Designing a minibinder against a VRR-NUC domain protein

A phenylalanine in the long N-terminal loop of this VRR-NUC domain containing protein offers a binder an aromatic ring to gather around. Next to that loop, a helix presents methionines, a tryptophan and a lysine. The starting design is a helical minibinder of 64 residues that spans both surfaces.

Target sequence: MTLTIKKSFGKVASESMEQIMFVTWMRKTHPSFRIFHIPNGGTRDIRTAARLKTEGVSAGVPDLFIPALALWIEMKRANGGVVSPEQESWIEYLRGYGYVVDVCNGCNRAIEAVQKRMLDVAQEEV

Starting binder sequence: NMTDKEKIKELFKKVVKRAGMEFLLDLLDDMDPEDPDFEDLLSVIYNNLSEESREIIRAEVPVQ

Co-folded model of the target and the binder:
């Protein structure tokens, strides 16, 4: 009989771990494509948060950007997450300037978004 | 003597390698099984495997 260890996995993974897996995939699989994180979340003391806001951190900016694909990715847990009003505002703004913005429920959806963008970009070059 | 968490880590490495998800091997190697994020890492990997691969893990998870 298998034991309690099965209860330790198979739960819905955190948004952060979905993002880690996706960034790992992107870097290993497509190393020529740069990807970077816009760290708008996480626990910070008040002085650090205030400093970063003054330096230009903006609530709602999508989590990841891949410049070569003009692709922004907002990572959510696999079962979905709330898209805040700030996030909706940023998504609309970015799409209005021609960026692709995908809200991805889990790493697999983010991988699919990259693969679709690669096909779309390749077709535009023909 | 390997702990159950270490045995599970090695099982996941074997399965991701078989599944063609070798991009995860360094992430697994770098994760201490006693890290509080270890179970979260296992969850994200397990949930993104095929059902065939998940069945292998369920069948082979070590017994305490």
């Amino acid at each position: 009989m298998t034991l309690t260890i099965k209860k330790s996995f198979g739960k819905v993974a955190s948004e952060s771990m979905e993002q880690i897996m996706f960034v790992t995939w992107m870097r290993k699989t497509h190393p020529s494509f740069r990807i970077f994180h816009i760290p708008n979340g996480g626990t910070r003391d008040i002085r650090t948060a205030a400093r970063l806001k003054t330096e230009g951190v903006s609530a709602g900016v999508p989590d990841l950007f891949i410049p070569a694909l003009a692709l922004w990715i907002e990572m959510k847990r696999a079962n979905g997450g709330v898209v805040s009003p700030e996030q909706e505002s940023w998504i609309e703004y970015l799409r209005g300037y021609g960026y692709v913005v995908d809200v991805c429920n889990g790493c697999n959806r983010a991988i699919e978004a990259v693969q679709k963008r690669m096909l779309d970009v390749a077709q535009e070059e023909v | 003597n390997m702990t159950d968490k270490e045995k599970i880590k090695e099982l996941f490495k074997k399965v991701v390698k078989r599944a063609g998800m070798e991009f995860l091997l360094d992430l697994l190697d770098d994760m201490d099984p006693e890290d509080p994020d270890f179970e979260d890492l296992l969850s994200v990997i397990y949930n993104n495997l095929s059902e065939e691969s998940r069945e292998i893990i369920r069948a082979e998870v070590p017994v305490q």

All structures here are predictions, and every effect on binding is computed from them, not measured.

At the start, the binder's Phe12, Leu42, Tyr46, Ile57 and Val61 surround that phenylalanine, the target's Phe9. The binder's second helix lays Phe23 against the target helix and pairs Asp26 with the target's Lys28. Its third helix supplies hydrogen bonds, from Asp40 to the target's Ser14, Asn47 to the Lys11 backbone and Asn48 to Asn108. Each variant below carries mutations in the binder and is compared with the best design so far.

The first variant, Asn48→Gln, is expected to hurt binding badly. The asparagine rests against the target's Met21 and hydrogen-bonds to its Asn108, whereas the glutamine variant cannot be placed reliably on the target. The amide is the same but reaches one carbon farther, which suggests that length matters here.

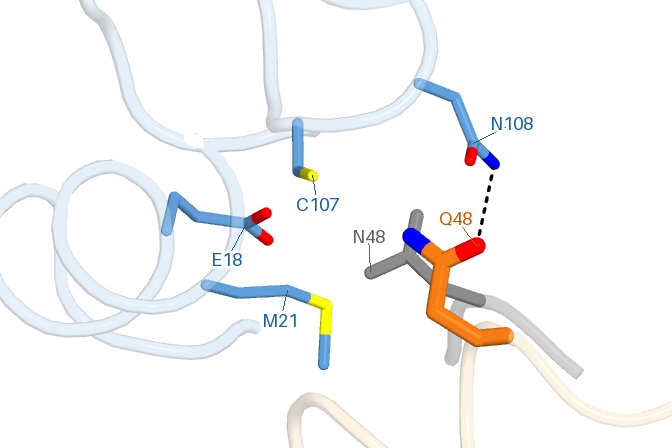
Asn48→Gln near the target's Glu18, Met21 and Asn108, with the old side chain gray, the new one orange and target residues blue. Only one of the repeated predictions is pictured each time, with dashes for its possible hydrogen bonds; only those that persist from model to model count as bonds in the text.

Ser43→Asn is expected to help. The serine touches the target's Ala13, while the asparagine lies against Lys11 and hydrogen-bonds to the backbone of Gly10. A loop leaves backbone groups free for such bonds, and the new one probably accounts for the gain, even though the binder's Val61 loses the target's Ile5. Asn43 is carried forward.

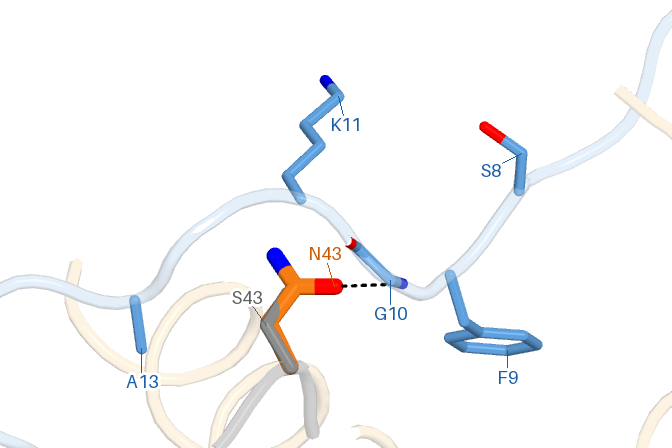
Ser43→Asn beside the target's Gly10, Lys11 and Ala13.

Together, Phe23→Trp and Tyr46→Pro are expected to hurt a great deal. Tryptophan keeps the phenylalanine's contacts with the target's Met21, Thr24, Trp25 and Lys28 and adds Thr29. Proline retains the target's Phe9 but loses Gly10, and the binder's Asn47 gives up its backbone hydrogen bond. Proline may distort the third helix, though neither mutation is tested alone.

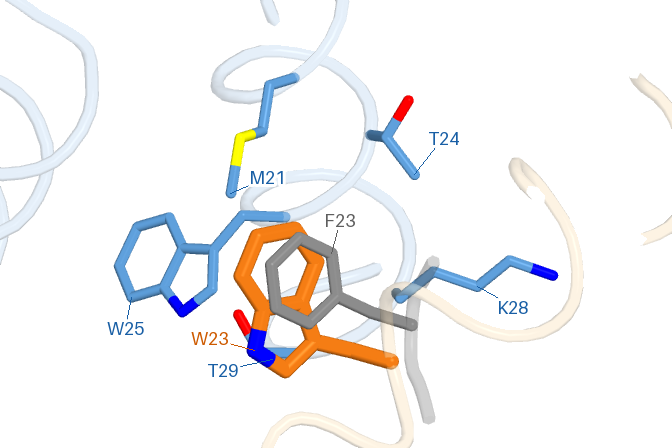
Phe23→Trp with the target's Met21, Trp25, Lys28 and Thr29.

A large loss is also predicted for Phe23→Tyr with Asn43→Thr. The ring at position 23 no longer meets the target's Met21. Threonine touches the target's Lys11 and Ala13 but lacks the bond to Gly10, from which the binder's Tyr46 and Asn47 also withdraw. A weaker hold on the loop is a plausible cause.

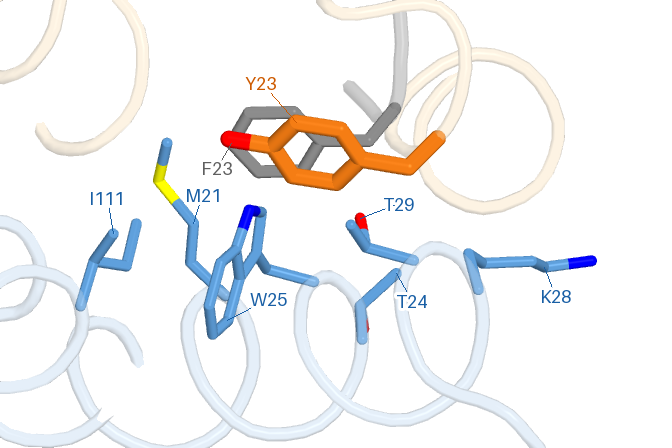
Phe23→Tyr near the target's Met21, Thr24, Trp25 and Lys28.

The next variant combines Asp37→Leu, Asn47→Glu and Ile57→Leu, and is expected to hurt severely. Previously, Asp37 grazes the target's Met17, Asn47 bonds to the Lys11 backbone and Ile57 contacts Phe9. The variant has no dependable docked structure. Glutamate cannot donate a hydrogen bond as asparagine can, but any of the mutations could be responsible.

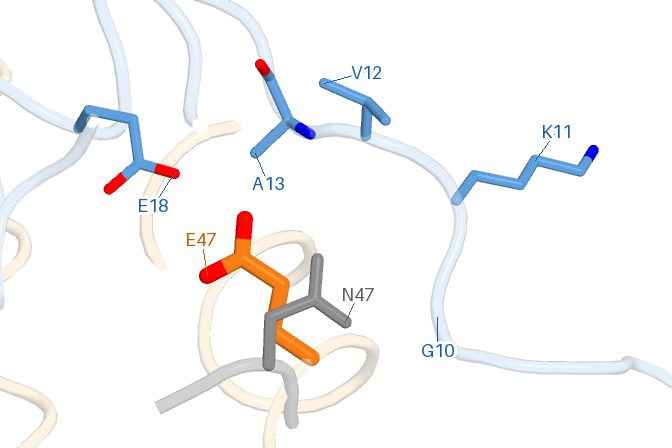
Asn47→Glu near the target's Gly10 and Lys11, with the variant superimposed on the earlier design's pose.

Leu41→Met with Asn48→Phe is expected to hurt. Methionine keeps the leucine's contact with the target's Met17 and adds Ile20. Phenylalanine meets the target's Met21, Cys107 and Ile111 but cannot hydrogen-bond to the Asn108 backbone, and the binder's Asp40 loses its bond to the Ser14 backbone. The added nonpolar contact does not seem to repay the lost bonds.

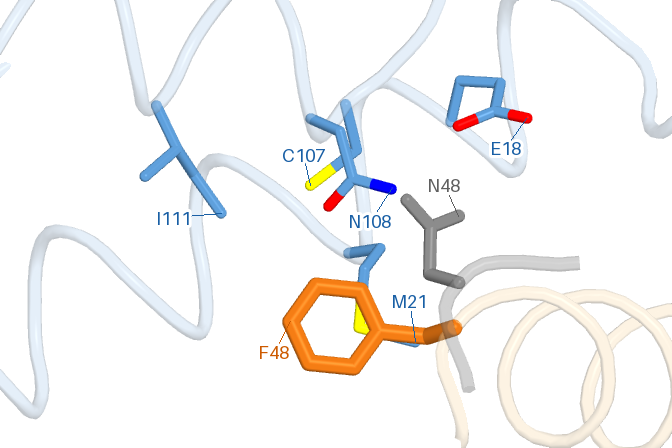
Asn48→Phe among the target's Met21, Cys107, Asn108 and Ile111.

On its own, Ile57→Asp is expected to hurt greatly. Isoleucine lies against the target's Phe9, whereas aspartate finds no lasting partner. A short, charged side chain is probably a poor neighbor for the ring, and it may also unsettle the binder's own nonpolar packing.

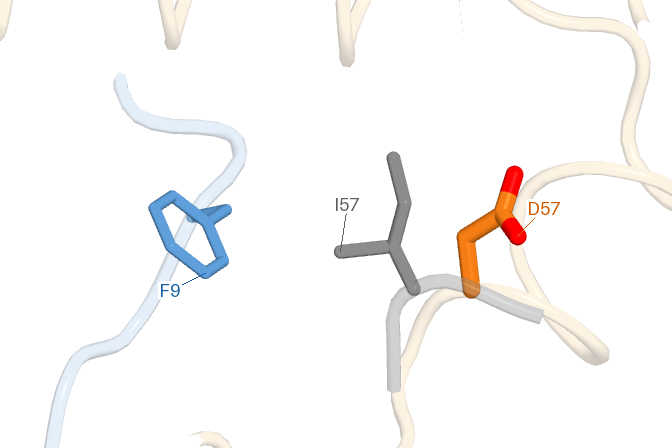
Ile57→Asp beside the target's Phe9.

Pairing Asn48→Arg with Pro62→Gln is expected to do major harm, and no trustworthy complex emerges. The proline only brushes the target's Lys7, while the asparagine contacts Met21 and bonds to the Asn108 backbone. The long arginine is the likelier cause, given the result with glutamine at position 48.

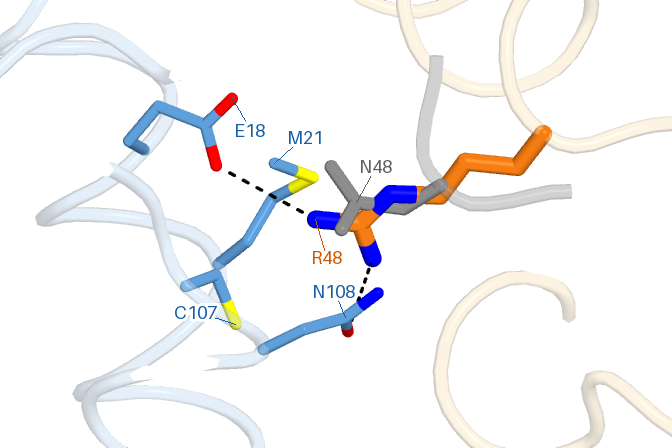
Asn48→Arg near the target's Glu18, Met21 and Asn108.

The mutations Met21→Val, Asn43→Glu and Asn47→Gly are together expected to hurt badly. The binder's Met21 has only a glancing contact with the target's own Met21, but the asparagines bond to the backbone at Gly10 and Lys11. With both amides gone, the loop may have too little to hold it. The model cannot settle on a binding position, so this remains an inference.

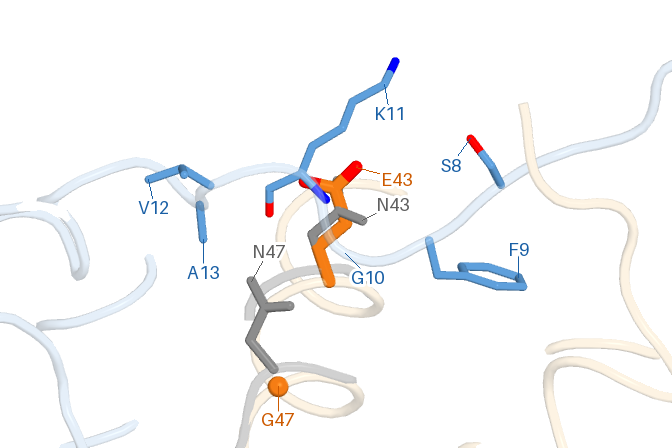
Asn43→Glu and Asn47→Gly along the target's Ser8 to Ala13, with the variant overlaid on the earlier design's pose.

Phe23→Tyr, this time with Val44→Gly and Glu60→Arg, is expected to help. Tyrosine keeps the target's Trp25 and Lys28 but loses Met21 and Thr24, and neither residue at position 60 holds a contact. Valine sits against the target's Ala13, Met17, Glu18 and Met21, a patch that glycine hardly reaches. However, the binder's Asn48 gains a hydrogen bond to the target's Glu18, and Asn43 now touches Ala13. Removing the valine may let the helix settle closer, although no mutation is isolated. All three are kept, and the result makes threonine the stronger suspect in the earlier Tyr23 variant.

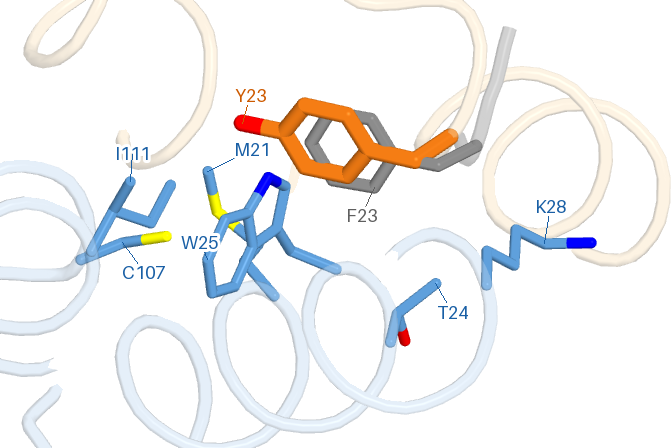
Phe23→Tyr beside the target's Met21, Trp25, Lys28 and Cys107.

Binding is expected to suffer from Glu39→Gln with Leu42→Asn. The glutamate touches the target's Ile5 and hydrogen-bonds to Ser8, whereas glutamine merely rests against Ser8. At position 42, a leucine against the target's Ile5 becomes an asparagine against Phe9. Both positions thus let go of Ile5, which may contribute to the loss.

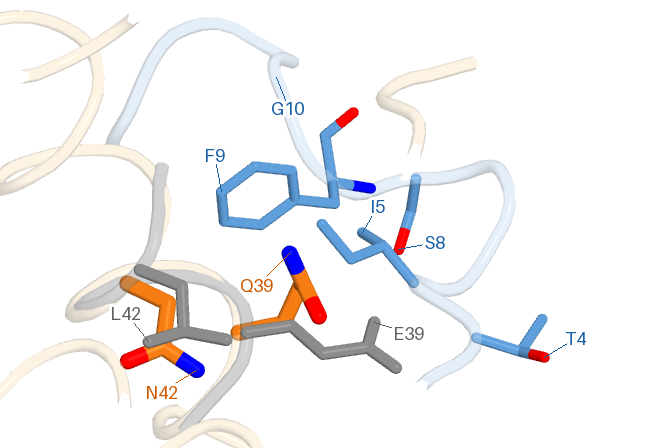
Glu39→Gln and Leu42→Asn near the target's Ile5, Ser8 and Phe9.

Pro62→Ile is expected to make little difference. Proline skims the target's Lys6, while isoleucine touches Thr2 and forms backbone-to-backbone hydrogen bonds with Leu3 and Ile5, helped by an amide hydrogen that proline lacks. Meanwhile the binder's Glu39 loses packing against the target's Ser8, and Ile57 against Phe9. Gains and losses appear to cancel, and the mutation is not kept.

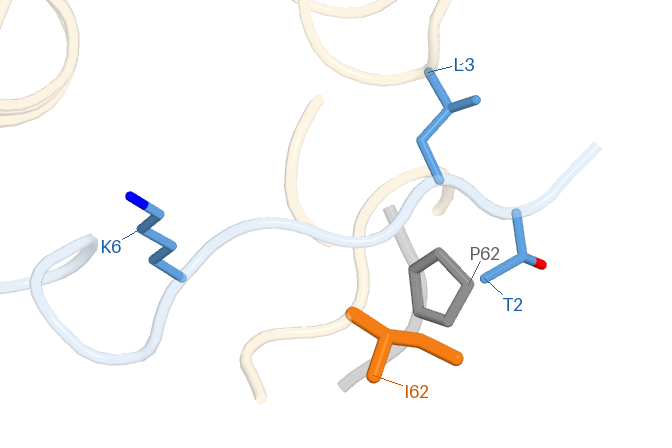
Pro62→Ile with the target's Thr2, Leu3 and Lys6.

Lys17→Ile with Asn43→Ser is likewise expected neither to help nor to hurt. Position 17 stays clear of the target. In the best design so far, Asn43 bonds to the target backbone from Ser8 to Lys11, and serine retains only the bond to Ser8, along with contacts to Phe9 and Ala13. Unlike the starting serine, this one reaches the backbone, which may be enough. The design keeps Lys17 and Asn43.

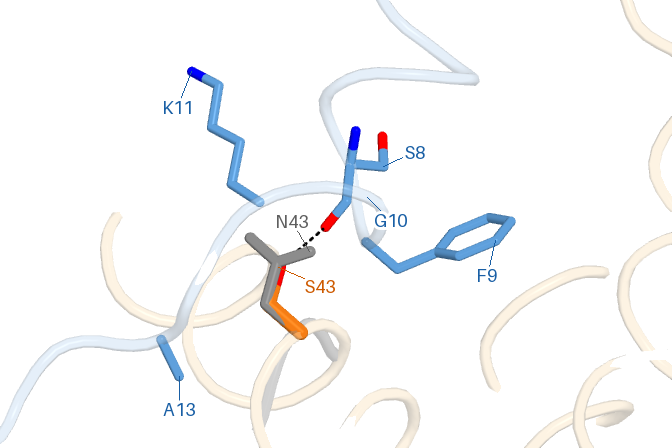
Asn43→Ser along the target's Ser8, Phe9, Gly10, Lys11 and Ala13.

For Leu42→Glu, the prediction is again essentially unchanged. A nonpolar contact with the target's Ile5 gives way to a salt bridge with its Lys7, and the binder's Asp4 gains hydrogen bonds to the target's Thr4. Against this, Glu39 and Asn43 lose their bonds to the target's Ser8. The loop seems to trade one set of partners for another, and Leu42 stays.

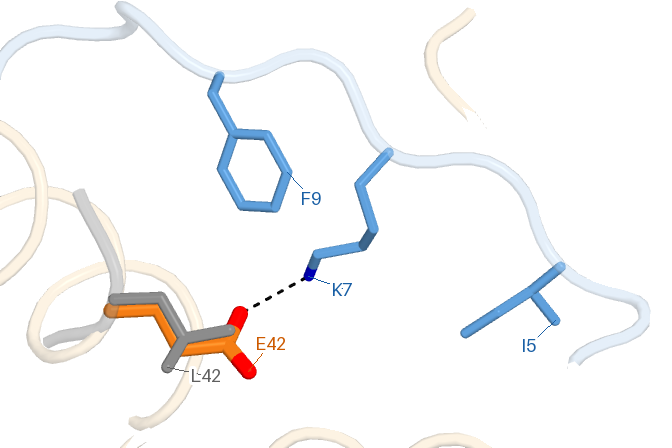
Leu42→Glu among the target's Ile5, Lys7 and Phe9.

A variant carrying Leu27→Phe, Asp40→Lys and Leu41→Thr is expected to hurt severely. Beforehand, Leu27 lies against the target's Ile20 and Met21, Leu41 meets Met17, and Asp40 bonds to both the side chain and backbone of Ser14. No credible complex is predicted afterward. Lysine cannot accept hydrogen bonds as aspartate does, but the reshaped nonpolar surface could matter as much.

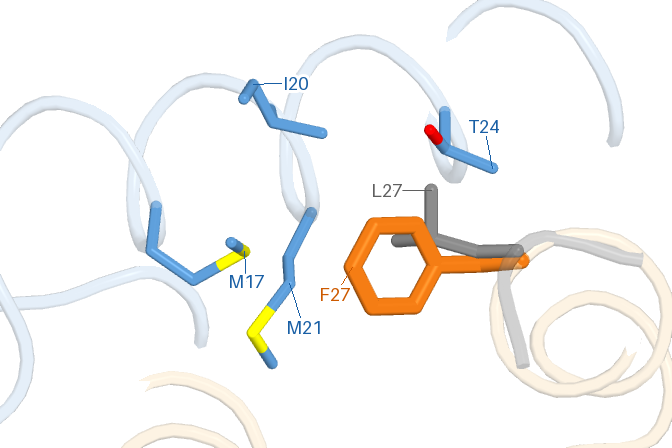
Leu27→Phe near the target's Met17, Ile20, Met21 and Thr24, with the variant superimposed on the earlier design's pose.

Phe38→Ile with Glu39→Leu is expected to hurt a great deal. Isoleucine loses the phenylalanine's contact with the target's Ile5. Leucine gives up the glutamate's contact with Ile5 and hydrogen bond to Ser8, and the binder's Leu42 also parts from Ile5. Here the loop loses partners without finding new ones, which probably explains the result.

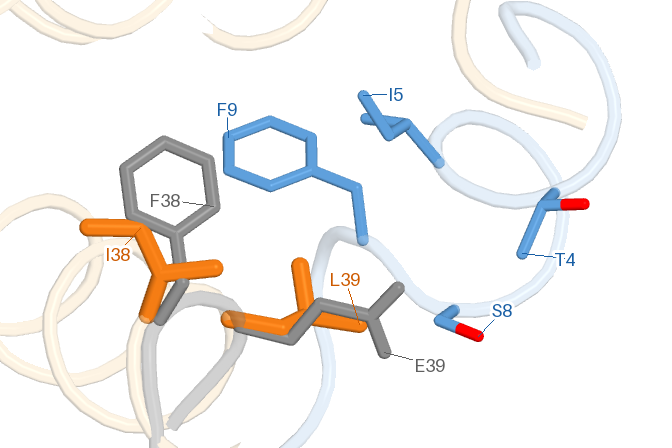
Phe38→Ile and Glu39→Leu near the target's Ile5 and Ser8.

Asp4→Asn with Leu24→Ala is expected to help. Asparagine reaches the target's Ile5, where aspartate has no consistent contact. Alanine gives up the leucine's contact with the target's Met21, but the binder's Tyr23 now meets Met21 and Cys107, while Glu22 takes over its contact with the target's Lys28. The smaller residue may make room for the ring, though the credit cannot be divided. Both mutations are carried forward.

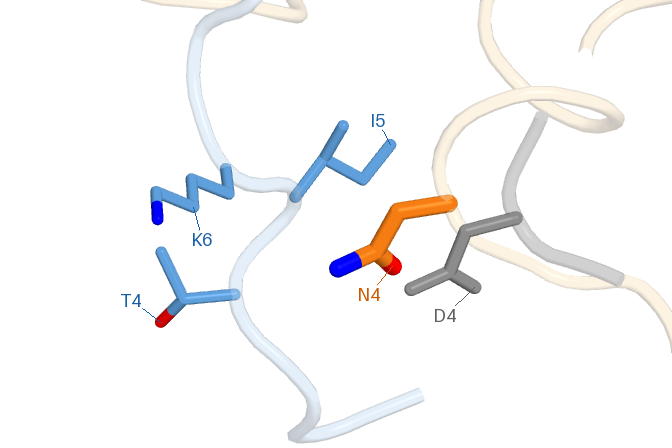
Asp4→Asn beside the target's Thr4, Ile5 and Lys6.

Combining Asn4→Tyr, Tyr23→Gln and Asp40→Met is expected to hurt badly. These mutations replace the asparagine beside the target's Ile5, the ring against Met21, Thr24, Trp25 and Cys107, and the carboxylate bonded to Ser14. The variant's placement is too uncertain to show new contacts. Losing both an aromatic and a polar anchor is a reasonable explanation.

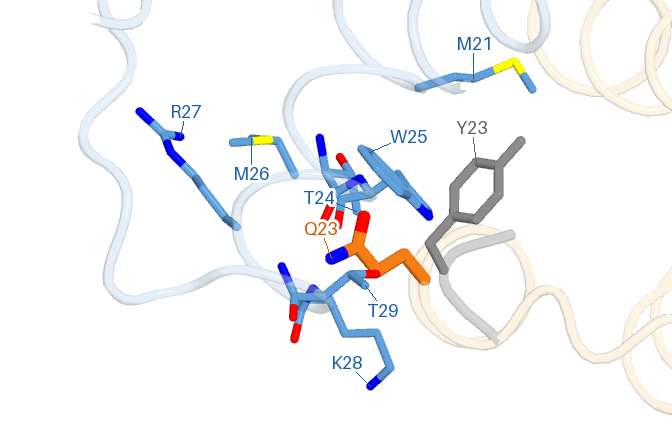
Tyr23→Gln near the target's Met21, Thr24 and Trp25, with the variant overlaid on the earlier design's pose.

The best design overall carries Asp4→Asn, Phe23→Tyr, Leu24→Ala, Ser43→Asn, Val44→Gly and Glu60→Arg. It is predicted to bind far better than the start, and its interface is modelled with confidence.

Final binder sequence: NMTNKEKIKELFKKVVKRAGMEYALDLLDDMDPEDPDFEDLLNGIYNNLSEESREIIRARVPVQ

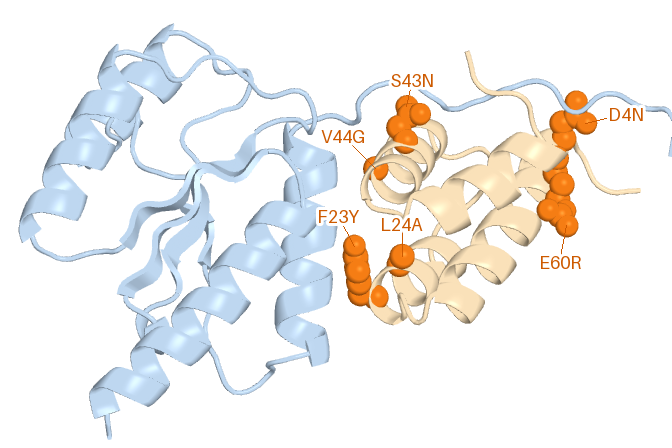
The final complex, with the target pale blue, the binder pale orange and side chains that differ from the start shown as orange spheres.

Against this target, the predictions favor a nonpolar cradle for Phe9, formed by the binder's Phe12, Leu42, Tyr46, Ile57 and Val61. Position 42 tolerates a glutamate that pairs with the target's Lys7, but position 57 does not tolerate aspartate. They also favor compact polar side chains at hydrogen-bonding sites: Asp40 for the target's Ser14, Asn43 and Asn47 for the backbone at Gly10 and Lys11, and Asn48 for Glu18 and Asn108. Serine can serve at 43 when it reaches the backbone.

On the target helix, the favored design places an aromatic residue at binder position 23 against Met21 and Trp25, Leu27 and Leu41 on the nonpolar face, and Asp26 opposite Lys28. Small residues at binder positions 24 and 44 accompany predicted gains, though only alongside other mutations. The predictions argue against longer or bulkier side chains at 48 and, less directly, against proline within the third helix, replacing Asp40 or Asn47, and stripping contacts from the target's Ile5 and Ser8 without supplying others.